User: What is the target, and where does the binder sit?

Model: It is an Lcl C-terminal domain-containing protein from Arenicella chitinivorans, possibly just one domain of it. The site combines strands, neighboring loops and some helix.

User: Here is the target: MRILLTLLFVFTSLNFAMANEVFIDNDDQTITDVVTGLTWQKAKPSTPLSFPAALQACTNLELGGHRDWRLPEVKELLSIVDFKRYDPAINTLYFPSTSGLYWMQTSDNGSVKRRILKTRYGSISEIIEMGNPYYNAVLNFRCVR

And here is the starting minibinder, 66 residues long: MKKIKVRIQGKVYTGEVPDPSLNPPRISSVRVKDEIFYLPKDKVKEVLEGKVKYYKYGDLKIEPLQ

The two are predicted to dock like this:
Amino acid sequence: MRILLTLLFVFTSLNFAMANEVFIDNDDQTITDVVTGLTWQKAKPSTPLSFPAALQACTNLELGGHRDWRLPEVKELLSIVDFKRYDPAINTLYFPSTSGLYWMQTSDNGSVKRRILKTRYGSISEIIEMGNPYYNAVLNFRCVR
Amino acid sequence: MKKIKVRIQGKVYTGEVPDPSLNPPRISSVRVKDEIFYLPKDKVKEVLEGKVKYYKYGDLKIEPLQ
Repeated sequence: MRILLTLLFVFTSLNFAMANEVFIDNDDQTITDVVTGLTWQKAKPSTPLSFPAALQACTNLELGGHRDWRLPEVKELLSIVDFKRYDPAINTLYFPSTSGLYWMQTSDNGSVKRRILKTRYGSISEIIEMGNPYYNAVLNFRCVR
Repeated sequence: MKKIKVRIQGKVYTGEVPDPSLNPPRISSVRVKDEIFYLPKDKVKEVLEGKVKYYKYGDLKIEPLQ
């Protein structure tokens, strides 16, 4: 009976650990997510940008000896969201000073569409079309490769 | 599509919850207007079934609609 309870506790702990993100600080201002294999810009850029400018800023970024940075897709940025955290819903040990709204992109019928991550809850605003108050907003972003 | 009460900083909204078969295994989406929140599937289910009076995530709360 005690052996079975000990094994159950170990399995429960492993399941909890498997639900957690596993990040490596590369000590070059980049963070690698072991689960996804993605590498992230550690410090968010200090200057918020419009969506087109954020796309270009990531494309032009040279960091950690790499030049293939891009603005994250929705699925990618959500992969570093930690829903066990709140305000922000992200591990700020690895992504310091993360708050507010972040640009991300998605493809819709061959065109790039803008989406916003709200870091308070890890929620998404999807309808960012011309006429929406956020369409021309200047927001934070974090590049990925 | 099921409906649920979503309280955000004291303001009440109606949230829409898709069929559980459409959600990922452990996460339920809850749509409030043009914003999508992601909450634990088991907690959303418990609230929808009336098994608990609410589930709280920070200052966001989900409750049974009636």

Model: All structures here are computed models, and the binding outcomes are predicted from them, not measured. Each candidate mutates the template, meaning the best binder so far, and is compared with it.

User: What does tyrosine 57 to phenylalanine do?

Model: This candidate is expected to be a weaker binder, so the template stays. The ring still lies against the target's loops, but its hydrogen bonds to the backbone of Arg85 and Tyr121 vanish. Binder Asp59 also loses its bond to target Tyr86, while binder Leu60 gains one to Tyr121. Which change matters is unclear.

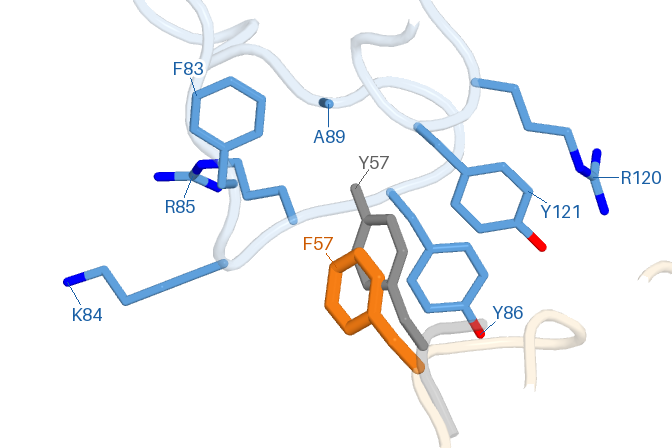
Tyrosine 57 to phenylalanine near target Arg85, Tyr86 and Tyr121, with the old side chain gray, the new one orange and target residues blue. Throughout, dashed lines are the polar contacts of just the one model drawn; some don't hold up in repeat predictions, and the text doesn't count them.

User: And tyrosine 38 to phenylalanine?

Model: A stronger binder is expected, and it becomes the template. Either ring rests against target Leu78, Phe83 and Ile124. The hydroxyl has no hydrogen-bond partner on the target, so this greasy patch probably prefers a purely nonpolar ring.

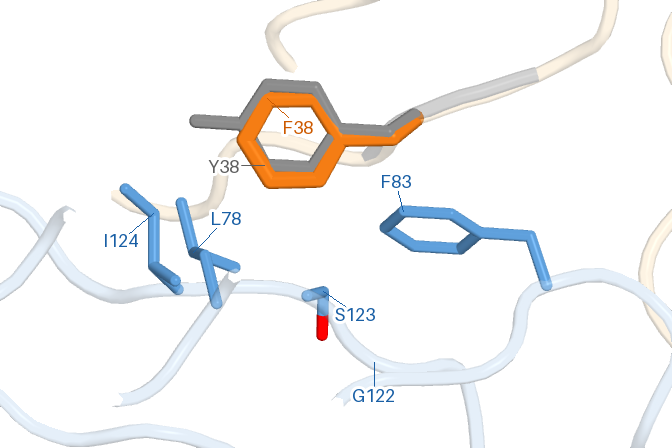
Tyrosine 38 to phenylalanine beside target Leu78, Phe83 and Ile124.

User: What about phenylalanine 38 to methionine?

Model: That is expected to be a weaker binder, and Phe38 stays. Methionine touches target Phe83 and Ile124 but misses Leu78. A slender, flexible chain seems to cover the patch less well than a ring.

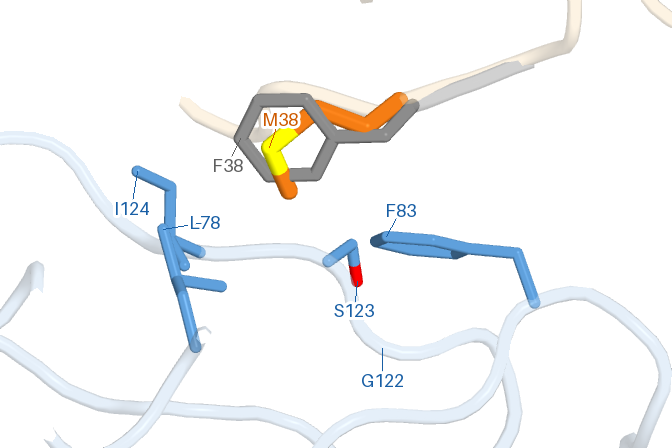
Phenylalanine 38 to methionine beside target Leu78, Phe83 and Ile124.

User: Suppose we combine glutamine 9 to arginine, phenylalanine 37 to methionine and glycine 58 to phenylalanine.

Model: Expect a much weaker binder, which is dropped. Arg9 brings positive charge near target Arg120, where repulsion is plausible. Met37 keeps the old contacts with target Tyr121 and Ser123. Phe58 meets the target's Lys84 to Tyr86 stretch, while binder Tyr57 lets go of Arg85. No single mutation can be blamed.

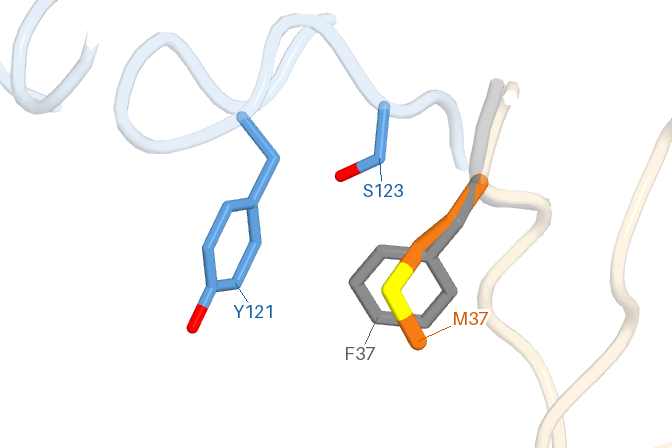
Phenylalanine 37 to methionine beside target Tyr121 and Ser123.

User: How about proline 20 to lysine, isoleucine 27 to tyrosine and leucine 39 to phenylalanine?

Model: Together they are expected to make a stronger binder, and all carry forward into the template. Ile27 only grazed target Phe83, whereas Tyr27 sits against it. Binder Tyr57 now reaches Phe83 too, and binder Pro24 meets both Phe83 and Leu78. Positions 20 and 39 have no lasting target contact. Fuller burial of the nonpolar patch may explain the gain, though no mutation is isolated.

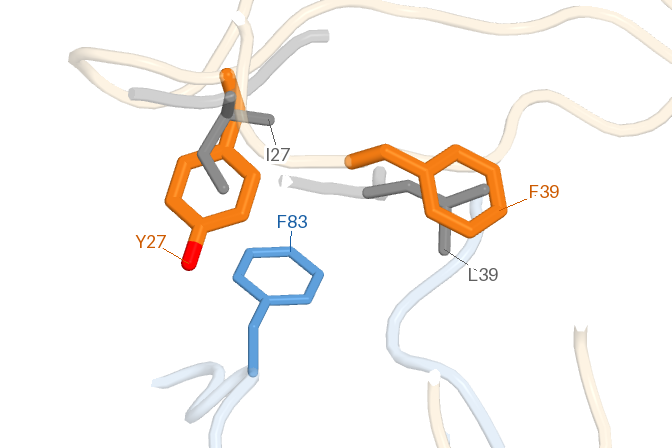
Isoleucine 27 to tyrosine and leucine 39 to phenylalanine, shown with target Phe83.

User: What follows from glutamate 35 to arginine, tyrosine 57 to leucine and aspartate 59 to leucine?

Model: The result is expected to be a weaker binder, in a different pose, and is not kept. Glu35 and Asp59 formed salt bridges with target Lys118 and Arg120. Now Arg35 pairs with target Asp33, Leu57 lies by target Thr36, Lys75 and Glu76, and Leu59 meets target Thr36 and Gly37. Removing acids that face a basic surface may contribute to the move.

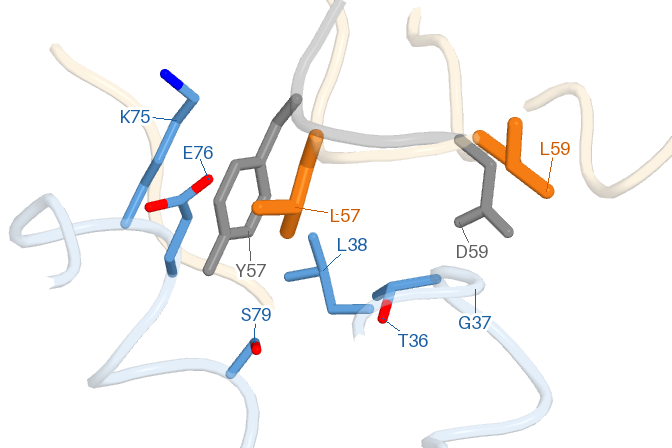
Tyrosine 57 to leucine and aspartate 59 to leucine near target Thr36, Gly37, Lys75 and Glu76, with the old binder laid onto the new pose.

User: And glutamine 9 to leucine, phenylalanine 38 to isoleucine and aspartate 59 to phenylalanine?

Model: This one is expected to be a far weaker binder, so the template holds. The pose shifts. Leu9 and Phe59 both reach target Tyr86 and Tyr121, but the salt bridge to Arg120 goes. Although Phe59 touches target Phe83, binder Pro24, Tyr27 and Ile38 all lose it. The new nonpolar contacts apparently cannot replace the old arrangement.

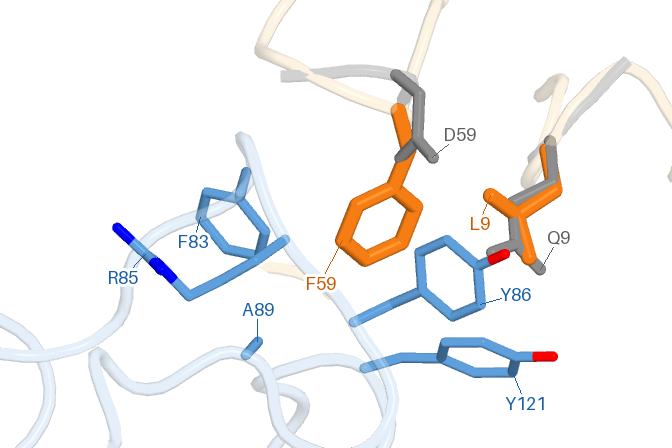
Aspartate 59 to phenylalanine and glutamine 9 to leucine near target Phe83, Tyr86 and Tyr121, with the old binder laid onto the new pose.

User: What about glutamine 9 to arginine, phenylalanine 38 to threonine and tyrosine 57 to asparagine?

Model: A far weaker binder is expected, and it is set aside. Arg9 presses against the like-charged target Arg120. The small Thr38 loses target Leu78 and Ile124, and binder Pro24 comes off the patch. Asn57 bonds to the target's backbone but loses Tyr121. Repulsion and poorer nonpolar coverage could both contribute.

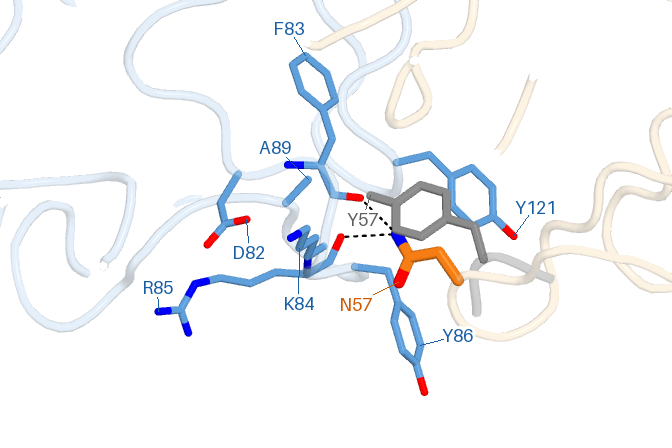
Tyrosine 57 to asparagine near target Phe83, Arg85, Tyr86 and Tyr121.

User: How does phenylalanine 38 to aspartate fare?

Model: By itself, it is expected to give a much weaker binder, so Phe38 remains. Asp38 touches only target Phe83, and binder Pro24 and Ile36 lose their nonpolar contacts with the patch. A short, charged side chain probably leaves this surface uncovered while paying to shed water.

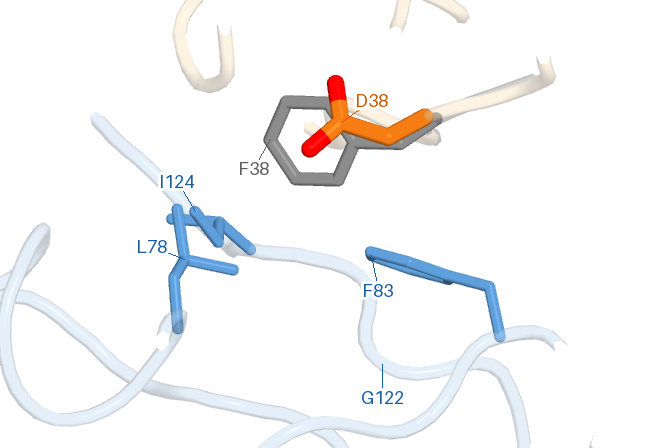
Phenylalanine 38 to aspartate beside target Leu78, Phe83 and Ile124.

User: And isoleucine 36 to phenylalanine?

Model: It is expected to be an equally strong binder, roughly, and the template keeps Ile36. Backbone hydrogen bonding with target Ile124 persists, as suits paired strands. The ring adds contact with target Ser125 and Glu126, but binder Asp34 ends up near Glu126's like charge, perhaps offsetting that.

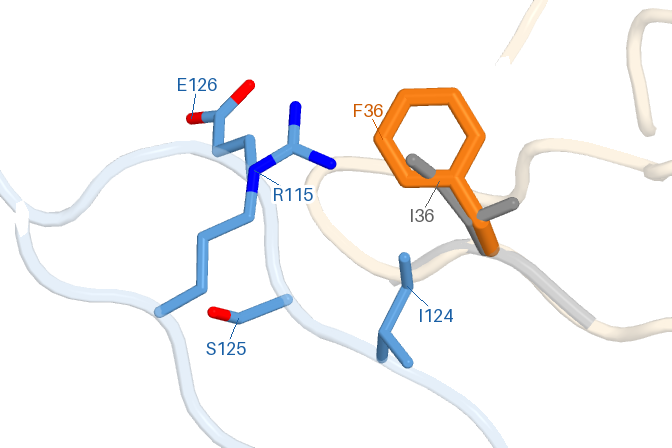
Isoleucine 36 to phenylalanine beside target Ile124, Ser125 and Glu126.

User: What does tyrosine 57 to isoleucine do?

Model: Expect a binder of similar strength, leaving the template unchanged. Ile57 touches just target Lys84 and Tyr86 and makes none of tyrosine's hydrogen bonds, while binder Ile8 regains contact with target Tyr121. Those bonds therefore look dispensable here. The contacts don't explain why isoleucine is tolerated when phenylalanine, in the earlier template, is not.

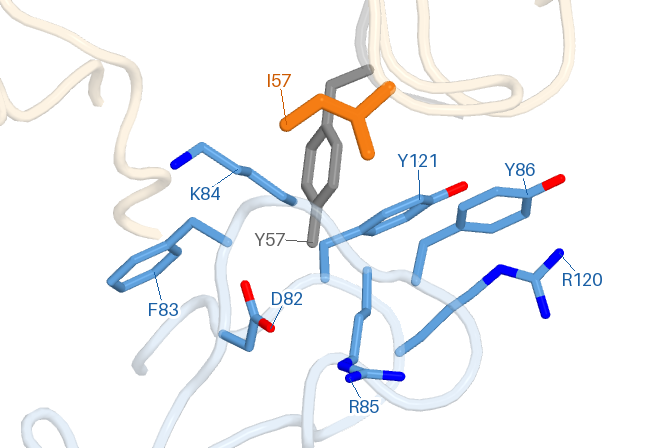
Tyrosine 57 to isoleucine near target Lys84, Tyr86 and Tyr121.

User: Take proline 24 to arginine, glutamate 35 to aspartate and tyrosine 57 to arginine.

Model: That combination is expected to be a weaker binder and is not adopted. Arg24 gives up proline's contact with target Leu78 and Phe83. Asp35 keeps the salt bridge to target Lys118, but bonds to Ser125 instead of Ser123. Arg57 preserves tyrosine's bonds to the target's backbone, yet puts positive charge by Lys84 and Arg85. Any of these could be responsible.

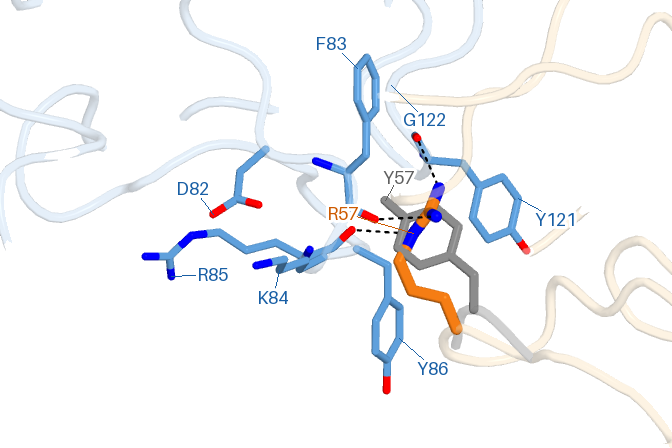
Tyrosine 57 to arginine near target Phe83, Lys84, Arg85 and Tyr121.

User: What if tyrosine 57 to arginine comes with threonine 14 to isoleucine and lysine 33 to glutamate?

Model: Again a weaker binder is expected, and the template stands. Neither Ile14 nor Glu33 holds any steady contact with the target. Arg57 lies along the same basic loop, and binder Pro24 loses target Phe83. The shared arginine is a reasonable suspect, though it never appears alone.

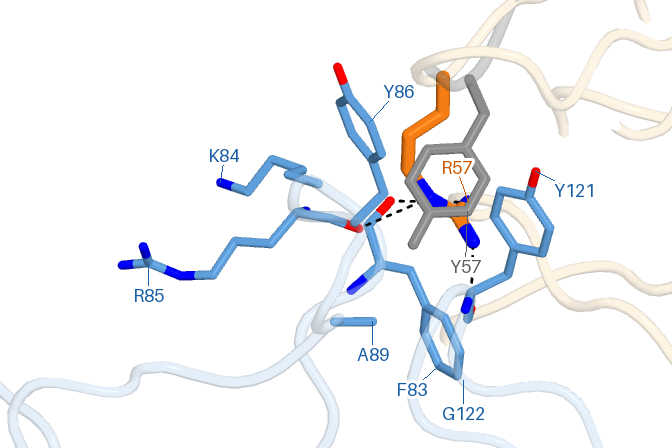
Tyrosine 57 to arginine beside target Lys84, Arg85, Tyr86 and Tyr121.

User: How about proline 24 to glutamate, tyrosine 27 to lysine and leucine 60 to phenylalanine?

Model: These are expected to yield a far weaker binder, and none is kept. Glu24 leaves target Leu78 and Phe83, while Lys27 still touches Phe83. Phe60 meets target Tyr121 as leucine did. Placing charges around the nonpolar patch is a likely cost, though the effects cannot be separated.

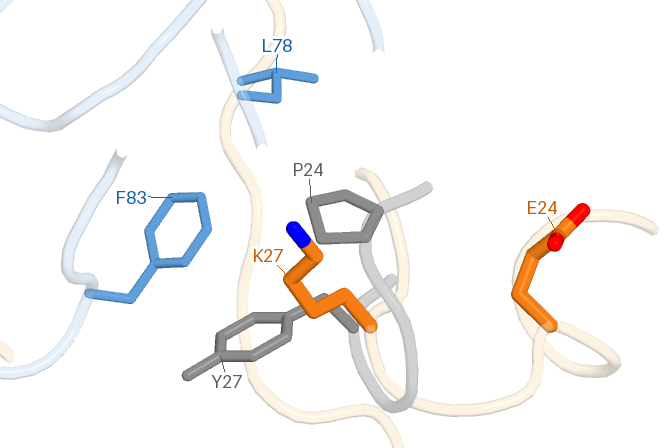
Tyrosine 27 to lysine and proline 24 to glutamate near target Leu78 and Phe83.

User: And aspartate 59 to glutamate?

Model: The candidate is expected to be neither a stronger nor a weaker binder to any clear degree, so Asp59 stays. Glu59 loses the salt bridge to target Arg120 and has a backbone hydrogen bond with Tyr121. That bridge seems to matter little.

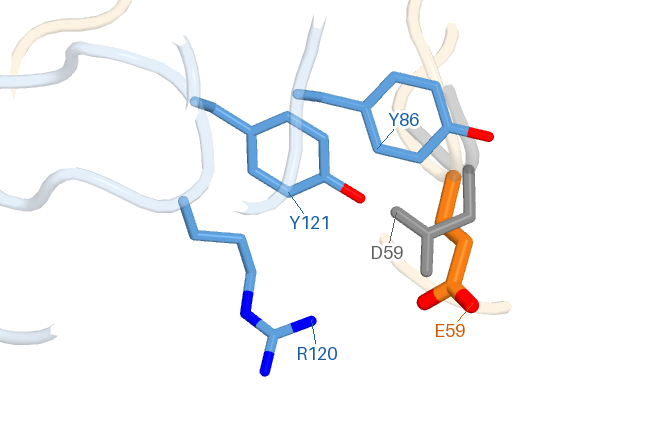
Aspartate 59 to glutamate near target Tyr86, Arg120 and Tyr121.

User: What about glutamate 35 to tyrosine?

Model: A much weaker binder is expected, so Glu35 is retained. Tyrosine lies against target Lys118 and Ser125, but loses the salt bridge to Lys118 and the hydrogen bond to Ser123. Binder Ile36 also loses side-chain contact with target Ile124. This spot appears to need charge pairing more than bulk.

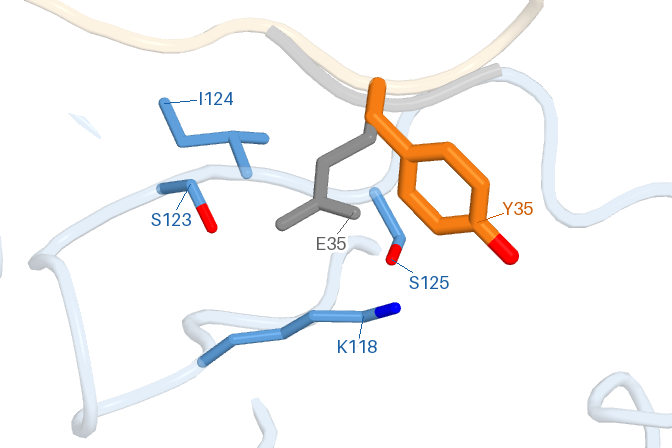
Glutamate 35 to tyrosine beside target Lys118, Ser123 and Ser125.

User: Which design is best overall?

Model: The one carrying Lys20, Tyr27, Phe38 and Phe39. It is expected to be a far stronger binder than the start, and its interface is modeled with confidence.

Its sequence is: MKKIKVRIQGKVYTGEVPDKSLNPPRYSSVRVKDEIFFFPKDKVKEVLEGKVKYYKYGDLKIEPLQ

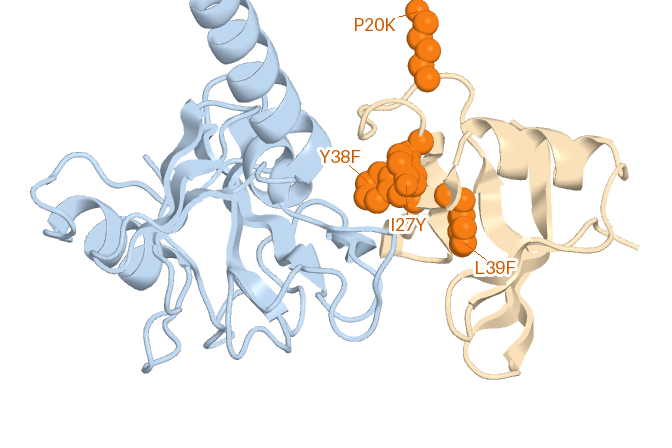
The final complex, with the target pale blue, the binder pale orange and side chains that differ from the start as orange spheres.

User: So what does this target want from a binder?

Model: The predictions favor a strand whose backbone pairs with target Ile124, carrying glutamate at binder position 35 for target Lys118 and Ser123, and phenylalanine at 38 for the Leu78, Phe83 and Ile124 patch. Binder Pro24 and Tyr27 help cover that patch, though that evidence comes from combined mutations. Binder Phe37 and Leu60 rest on target Tyr121, and binder Arg31 pairs with Glu126, but their individual worth is untested.

There is latitude elsewhere in the binder: isoleucine or phenylalanine at 36, tyrosine or isoleucine at 57, and either acid at 59. The predictions argue against smaller or polar residues at 38 and against losing the acid at 35. More tentatively, they discourage charges at 24 and 27, and arginine at 9 or 57, beside the target's basic loops.